# Design review of a minibinder for an archaeal winged helix-turn-helix regulator

The target was a winged helix-turn-helix transcriptional regulator from Archaea.

Target sequence: MKNELLILKALADETRLKIVELLIEGEKCVCEIFPYIKRTQSTISLQLEVLKKAGILDSKKQGRKVYYFISNNKIYSILELLGIKTDKKNKNNGNNKDYKNKTYKK

Starting binder sequence: MSERNRELLAMLKEAKAELKQDIANGNYDPFRPDIDAIIEYLDDVEAEEGISEEVKAQIREVKALLRQIQ

Computed backbone of the complex, before any changes:
Amino acid sequence: MKNELLILKALADETRLKIVELLIEGEKCVCEIFPYIKRTQSTISLQLEVLKKAGILDSKKQGRKVYYFISNNKIYSILELLGIKTDKKNKNNGNNKDYKNKTYKK
Amino acid sequence: MSERNRELLAMLKEAKAELKQDIANGNYDPFRPDIDAIIEYLDDVEAEEGISEEVKAQIREVKALLRQIQ
Repeated sequence: MKNELLILKALADETRLKIVELLIEGEKCVCEIFPYIKRTQSTISLQLEVLKKAGILDSKKQGRKVYYFISNNKIYSILELLGIKTDKKNKNNGNNKDYKNKTYKK
Repeated sequence: MSERNRELLAMLKEAKAELKQDIANGNYDPFRPDIDAIIEYLDDVEAEEGISEEVKAQIREVKALLRQIQ
């Protein structure tokens, strides 16, 4: 139950929710997130750390950039229940090895 | 110095510099909930074992700057 509360608390913010919405399409670096958010790049990095700590996002290095992606498939279901469309675009892979583990339950 | 301390230090120093620039330019973030959650995150990091005093000092400075833009 603690993980669910952490997720809900982290999503209870307009900026963080917008960041998660942007990542529905697939992984993005901070430079790709910044134009849609009215914060400095360093402030966005702090928001991304909040989301990582909650288990919503993870990150990977690819070249000189760090890319963020949704690491918990439960997030797509939560967004849909909130009325946020997640079927608008093709799912991006984002190196989604975790979705093979079948450790999550309904 | 651990990799976590090095990464935190780099991120916090960058955040501090950008926050100072925002304050000087009057570019405040109007979303108070963002700041509260960030402060809570920073409090949790500050309480972790193995976090250096240098990182803790940067955390305190960043928190002070964040409170200025509320």

Every structure and binding outcome here was computed, and none was measured.

Mutant 1. The mutation p.Phe31His was predicted to stabilize the complex with the target. In a binder loop, Phe31 had rested against the target's Glu14, whereas histidine found no consistent partner. Binder Asp29 also lost its salt bridge to target Arg39. These contacts did not explain the gain, but His31 was carried forward.

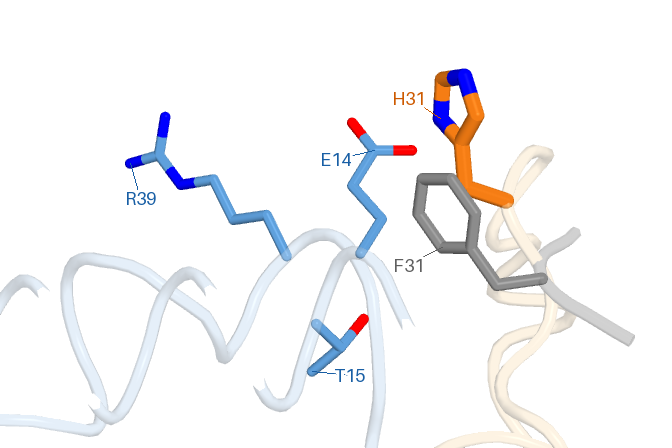
Position of p.Phe31His with target Glu14, Thr15 and Arg39, showing the old side chain in gray, the new one in orange and target residues in blue. Each close-up shows one of several predicted models, with close polar atoms joined by dashes; the discussion ignores those that don't recur across predictions.

Mutant 2. Against the running best, p.Ile38Trp likely lost on binding by a wide margin. Ile38, in the binder's second helix, had nestled against target Leu46 and Gln47. With tryptophan the binder could not be placed reliably, suggesting that the large indole ring did not fit there. Ile38 was retained.

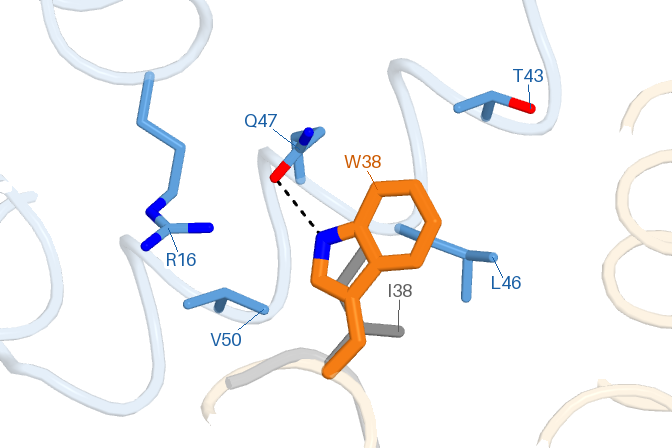
Close-up of p.Ile38Trp with target Thr43, Leu46, Gln47 and Val50.

Mutant 3. For predicted binding, p.Tyr41Arg was strongly detrimental. Tyr41, in the second helix, had hydrogen-bonded to target Glu49 and lain across Glu49, Val50 and Lys53. The mutant had no dependable docking arrangement. Arginine could in principle pair with Glu49, but it probably replaced the flat ring poorly and brought positive charge near Lys53. Tyr41 stayed.

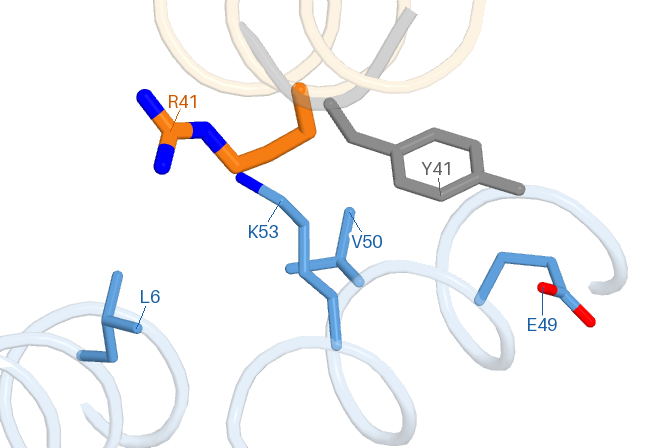
The p.Tyr41Arg mutant laid onto the earlier design's pose, with target Glu49, Val50 and Lys53.

Mutant 4. Due to p.Leu19Asn, the modelled interaction was undermined. Leu19, in the first helix, had touched target Ser42, and with asparagine the binder's placement became uncertain. This short polar side chain may have been less able to fill the space beside Ser42. The mutation was dropped.

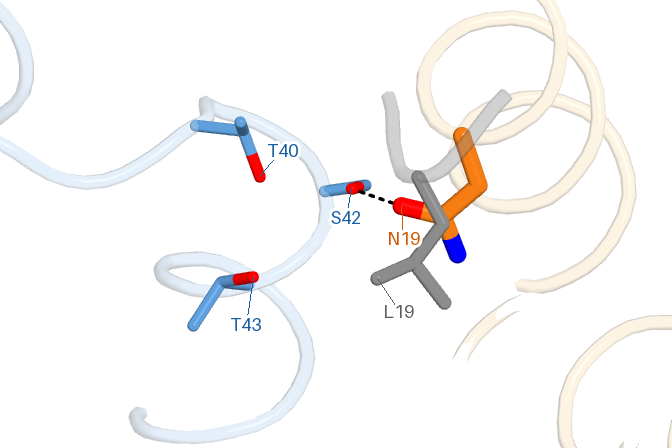
Close-up of p.Leu19Asn with target Thr40, Ser42 and Thr43.

Mutant 5. When p.Leu19Gln/p.Leu66Val was applied, predicted binding went up. Gln19, longer than asparagine, kept leucine's contact with target Ser42, so polarity alone did not appear to rule a residue out there. In the third helix, Leu66 had pressed against target Leu46, which the smaller valine only grazed. Binder Glu18 gained a hydrogen bond to target Gln41. Neither mutation could be credited separately, and both were carried forward.

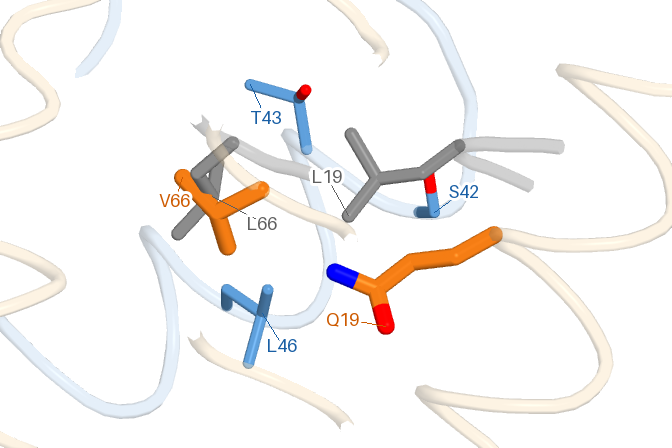
Close-up of p.Leu19Gln/p.Leu66Val with target Ser42, Thr43 and Leu46.

Mutant 6. The predicted affinity of p.Gln19Leu/p.His31Asp was a large improvement over the running best. The restored Leu19 reached target Leu46 as well as Ser42. His31 had by then come to lean on target Arg39; Asp31 instead formed a salt bridge with that arginine and hydrogen-bonded to it through its own backbone. Binder Asp29 lost a hydrogen bond to target Thr40, and binder Val62 lost contact with Leu46. Charge pairing and nonpolar packing were both plausible contributors, though their shares were unresolved. Both mutations were kept.

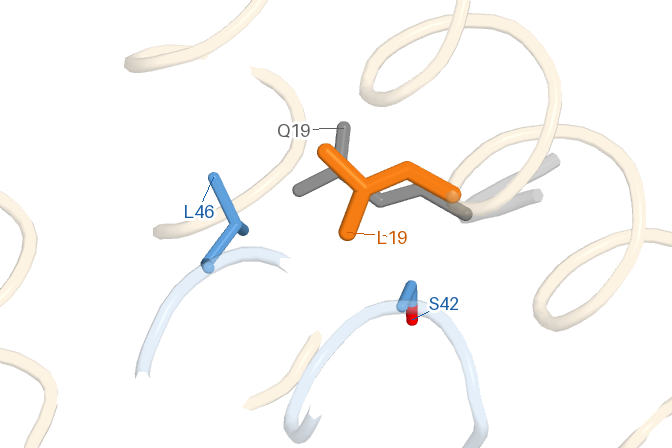
Close-up of p.Gln19Leu with target Ser42 and Leu46.

Mutant 7. The mutation p.Glu48Asp was predicted to destabilize the complex. Either acid at this binder loop position formed a salt bridge with target Lys53, so the contacts offered no clear explanation. The shorter aspartate may have reached the lysine with less favorable geometry. Glu48 remained.

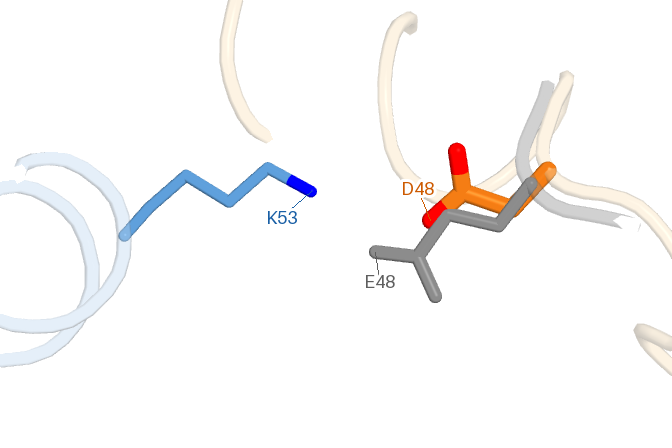
Close-up of p.Glu48Asp with target Lys53.

Mutant 8. Compared with the running best, p.Asp31Phe/p.Asp34Ala likely lost heavily on binding. Loop residue Asp31 had been paired with target Arg39. Asp34, in the second helix, had formed a salt bridge with target Arg16 while sitting near the like charge of target Asp13. With both acids gone, no reliable complex emerged. Losing the arginine pairings was a plausible cause, but the blame could not be divided. Neither mutation was kept.

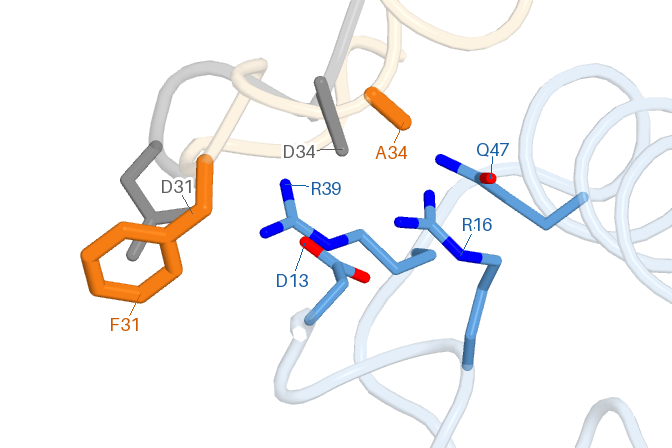
The p.Asp31Phe/p.Asp34Ala mutant laid onto the earlier design's pose, with target Asp13, Arg16, Arg39 and Gln47.

Mutant 9. As far as modelled binding went, p.Asp22Thr/p.Ile38Ser was highly detrimental. Asp22, in the first helix, had touched target Thr40 and hydrogen-bonded to both the backbone and side chain of target Ser42. Ile38 had supplied nonpolar contact with target Leu46 and Gln47. The mutant could not be docked with confidence. Removing either the carboxylate or the hydrophobic bulk might have been enough, and both mutations were discarded.

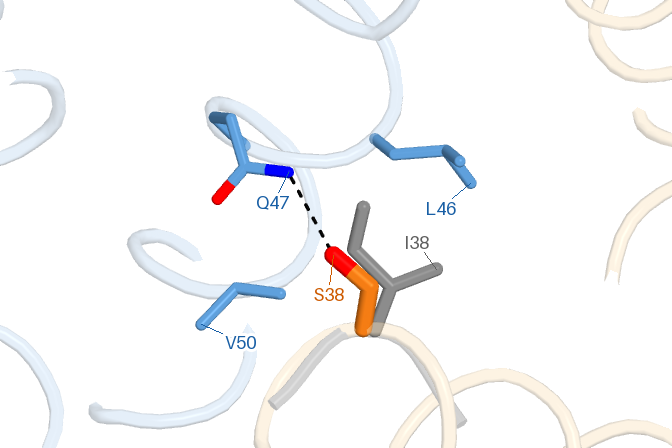
Close-up of p.Ile38Ser with target Leu46, Gln47 and Val50.

Mutant 10. With p.Asp22Phe, the predicted interaction was severely undermined. Phenylalanine still touched target Ser42 but could not reproduce aspartate's hydrogen bonds. Along the same helix, binder Glu18 lost its hold on target Gln41, and binder Leu19 parted from target Leu46. Ser42 lies near the start of a target helix, where exposed backbone NH groups suit a carboxylate, so Asp22 probably served as an anchor. It was retained.

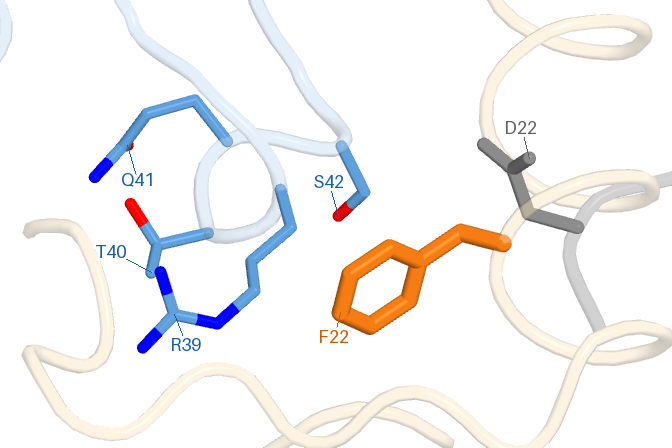
Close-up of p.Asp22Phe with target Thr40, Gln41 and Ser42.

Mutant 11. On applying p.Asp29His, computed binding went down sharply. Loop residue Asp29 had lain against target Arg39 and Thr43, hydrogen-bonding to Thr43 and the backbone of target Thr40. Histidine merely brushed Arg39. Binder Glu18 lost hydrogen bonds to target Gln41 and Ser45, and binder Leu19 left target Leu46. Gains elsewhere, including a salt bridge from binder Glu7 to target Lys61 and a hydrogen bond from binder Tyr41 to target Glu49, apparently did not compensate. Asp29 stayed.

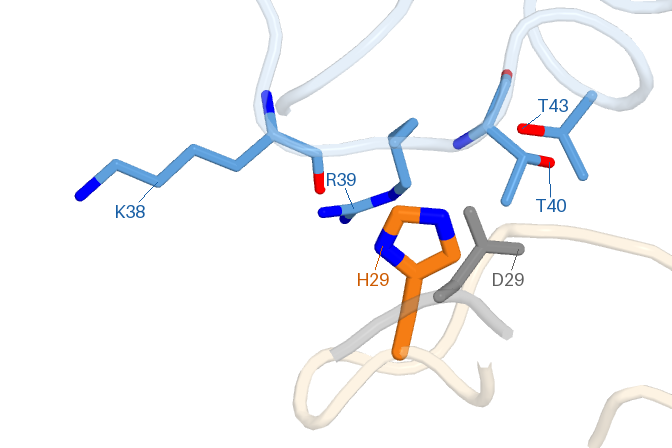
Close-up of p.Asp29His with target Arg39, Thr40 and Thr43.

Mutant 12. In predicted affinity, p.Ala37Asp marked a steep decline from the running best. Ala37, in the second helix, had only skimmed target Arg16 and Val50. Aspartate formed a salt bridge with Arg16, but binder Asp34 lost its own, so the arginine had simply changed partners. Binder Leu19 and Pro30 also lost contact with target Leu46 and Lys38, respectively. Crowding another acid beside Asp34 may have disturbed the fit. Ala37 was kept.

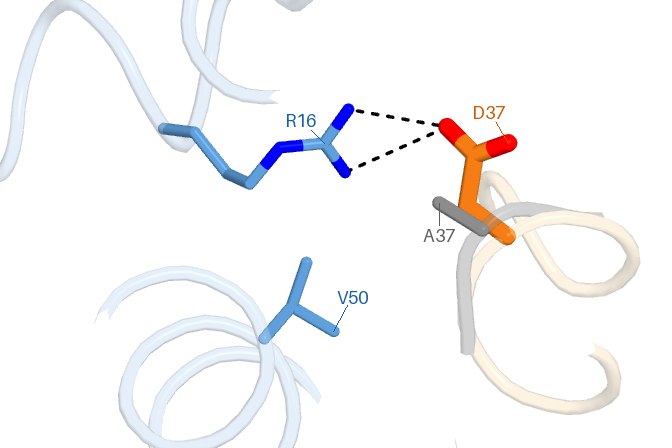
Close-up of p.Ala37Asp with target Arg16 and Val50.

Mutant 13. The pair p.Asp29Glu/p.Ala37Gly was predicted to destabilize the complex greatly. Glu29 preserved aspartate's hydrogen bonds and added both a salt bridge to target Arg39 and a hydrogen bond to the side chain of target Thr40. Gly37, like alanine, hardly met the target. However, binder Glu18 separated from target Gln41, and binder Leu19 from target Leu46. The longer acid may have shifted the binder, or glycine may have weakened the second helix. Despite the richer contacts at position 29, both mutations were dropped.

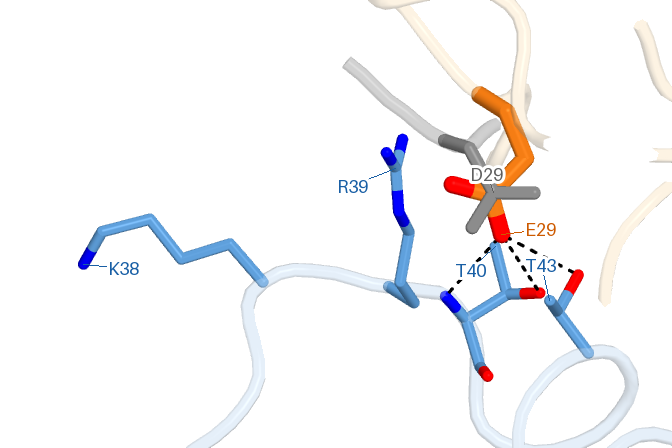
Close-up of p.Asp29Glu with target Arg39, Thr40 and Thr43.

Mutant 14. Against the running best, p.Asp34Tyr likely won on binding. It gave up the salt bridge to target Arg16 but removed the like charge beside target Asp13. Tyrosine lay against target Thr15, Arg39, Thr43 and Gln47, hydrogen-bonding to Thr43 and, through its backbone, to Gln47. Binder Asp31, Ile38 and Val45 gained packing with target Arg39, Thr43 and Lys53, respectively, while binder Glu18, Leu19 and Pro30 each lost some. The broad footprint of the ring and relief of repulsion probably outweighed the losses. Tyr34 was carried forward.

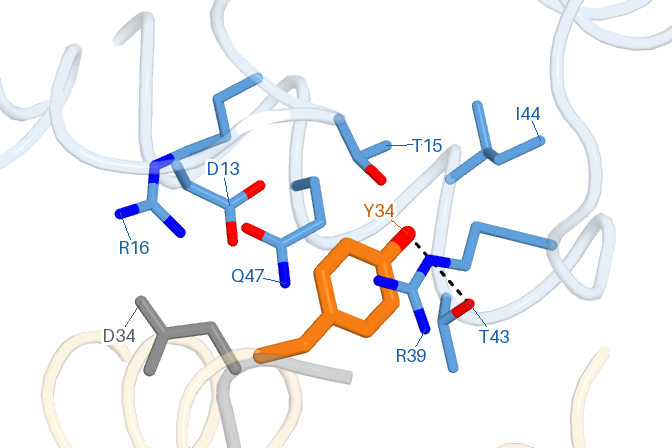
Close-up of p.Asp34Tyr with target Asp13, Thr15, Arg16, Arg39, Thr43 and Gln47.

Mutant 15. For expected binding, p.Ile38Ala was very detrimental. Ile38 had been in contact with target Thr43, Leu46 and Gln47, and alanine left the binder without a trustworthy placement. Together with the tryptophan and serine mutants, this suggested a site needing a nonpolar side chain of intermediate size. Ile38 remained.

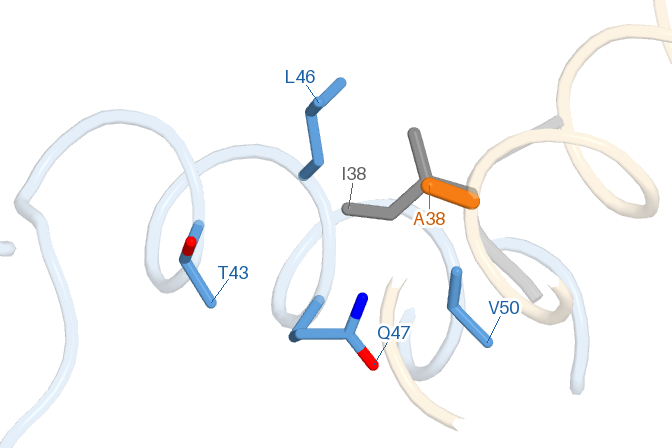
Close-up of p.Ile38Ala with target Thr43, Leu46, Gln47 and Val50.

Mutant 16. Due to p.Asp29Trp, the modelled interaction was badly undermined. Asp29 had formed a salt bridge with target Arg39 and a hydrogen bond with target Thr43. With tryptophan, no convincing bound arrangement was found. A bulky, uncharged ring probably could not stand in for a compact acid in this polar site, and the mutation was discarded.

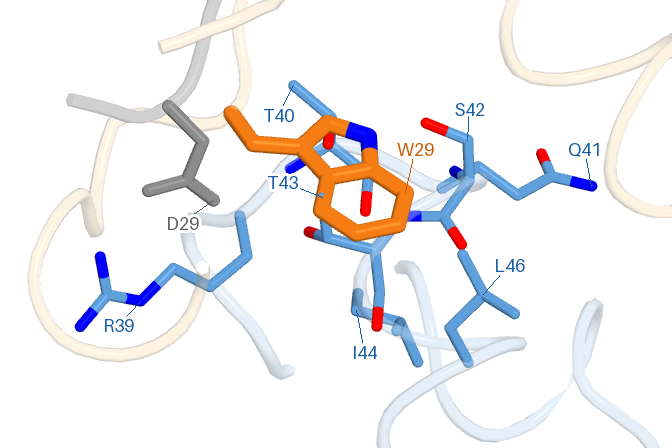
The p.Asp29Trp mutant laid onto the earlier design's pose, with target Arg39, Thr40, Ser42 and Thr43.

The best design overall was mutant 14, which differed from the start by p.Phe31Asp/p.Asp34Tyr/p.Leu66Val. Its interface was modelled with confidence, and it was predicted to bind far better than the starting binder.

Final binder sequence: MSERNRELLAMLKEAKAELKQDIANGNYDPDRPYIDAIIEYLDDVEAEEGISEEVKAQIREVKALVRQIQ

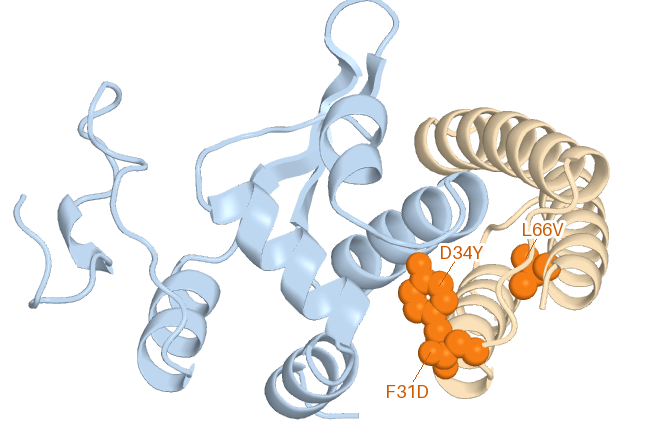
The whole final complex, with the target in pale blue, the binder in pale orange and side chains that differ from the start as orange spheres.

The predictions favored a binder that covered the target helix from Gln41 to Lys53 and met the preceding loop with short acids. Binder Asp22 hydrogen-bonded to target Ser42, and binder Asp29 engaged target Arg39 and Thr43. Binder Asp31 also paired with Arg39, though it was never tested alone. Along the helix, the models favored a hydrogen-bonding aromatic at binder position 34, a medium-sized hydrophobe at 38 against target Leu46, and tyrosine at 41 across target Glu49, Val50 and Lys53. They also preferred binder Glu48 over aspartate opposite Lys53, and alanine at binder position 37. Binder position 19 accommodated leucine or, alongside Val66, glutamine.

The predictions disfavored rings at binder positions 22 and 29, much larger or smaller side chains at 38, arginine at 41, asparagine at 19 and aspartate at 37 beside Asp34. A new salt bridge did not guarantee better predicted binding when contacts elsewhere gave way.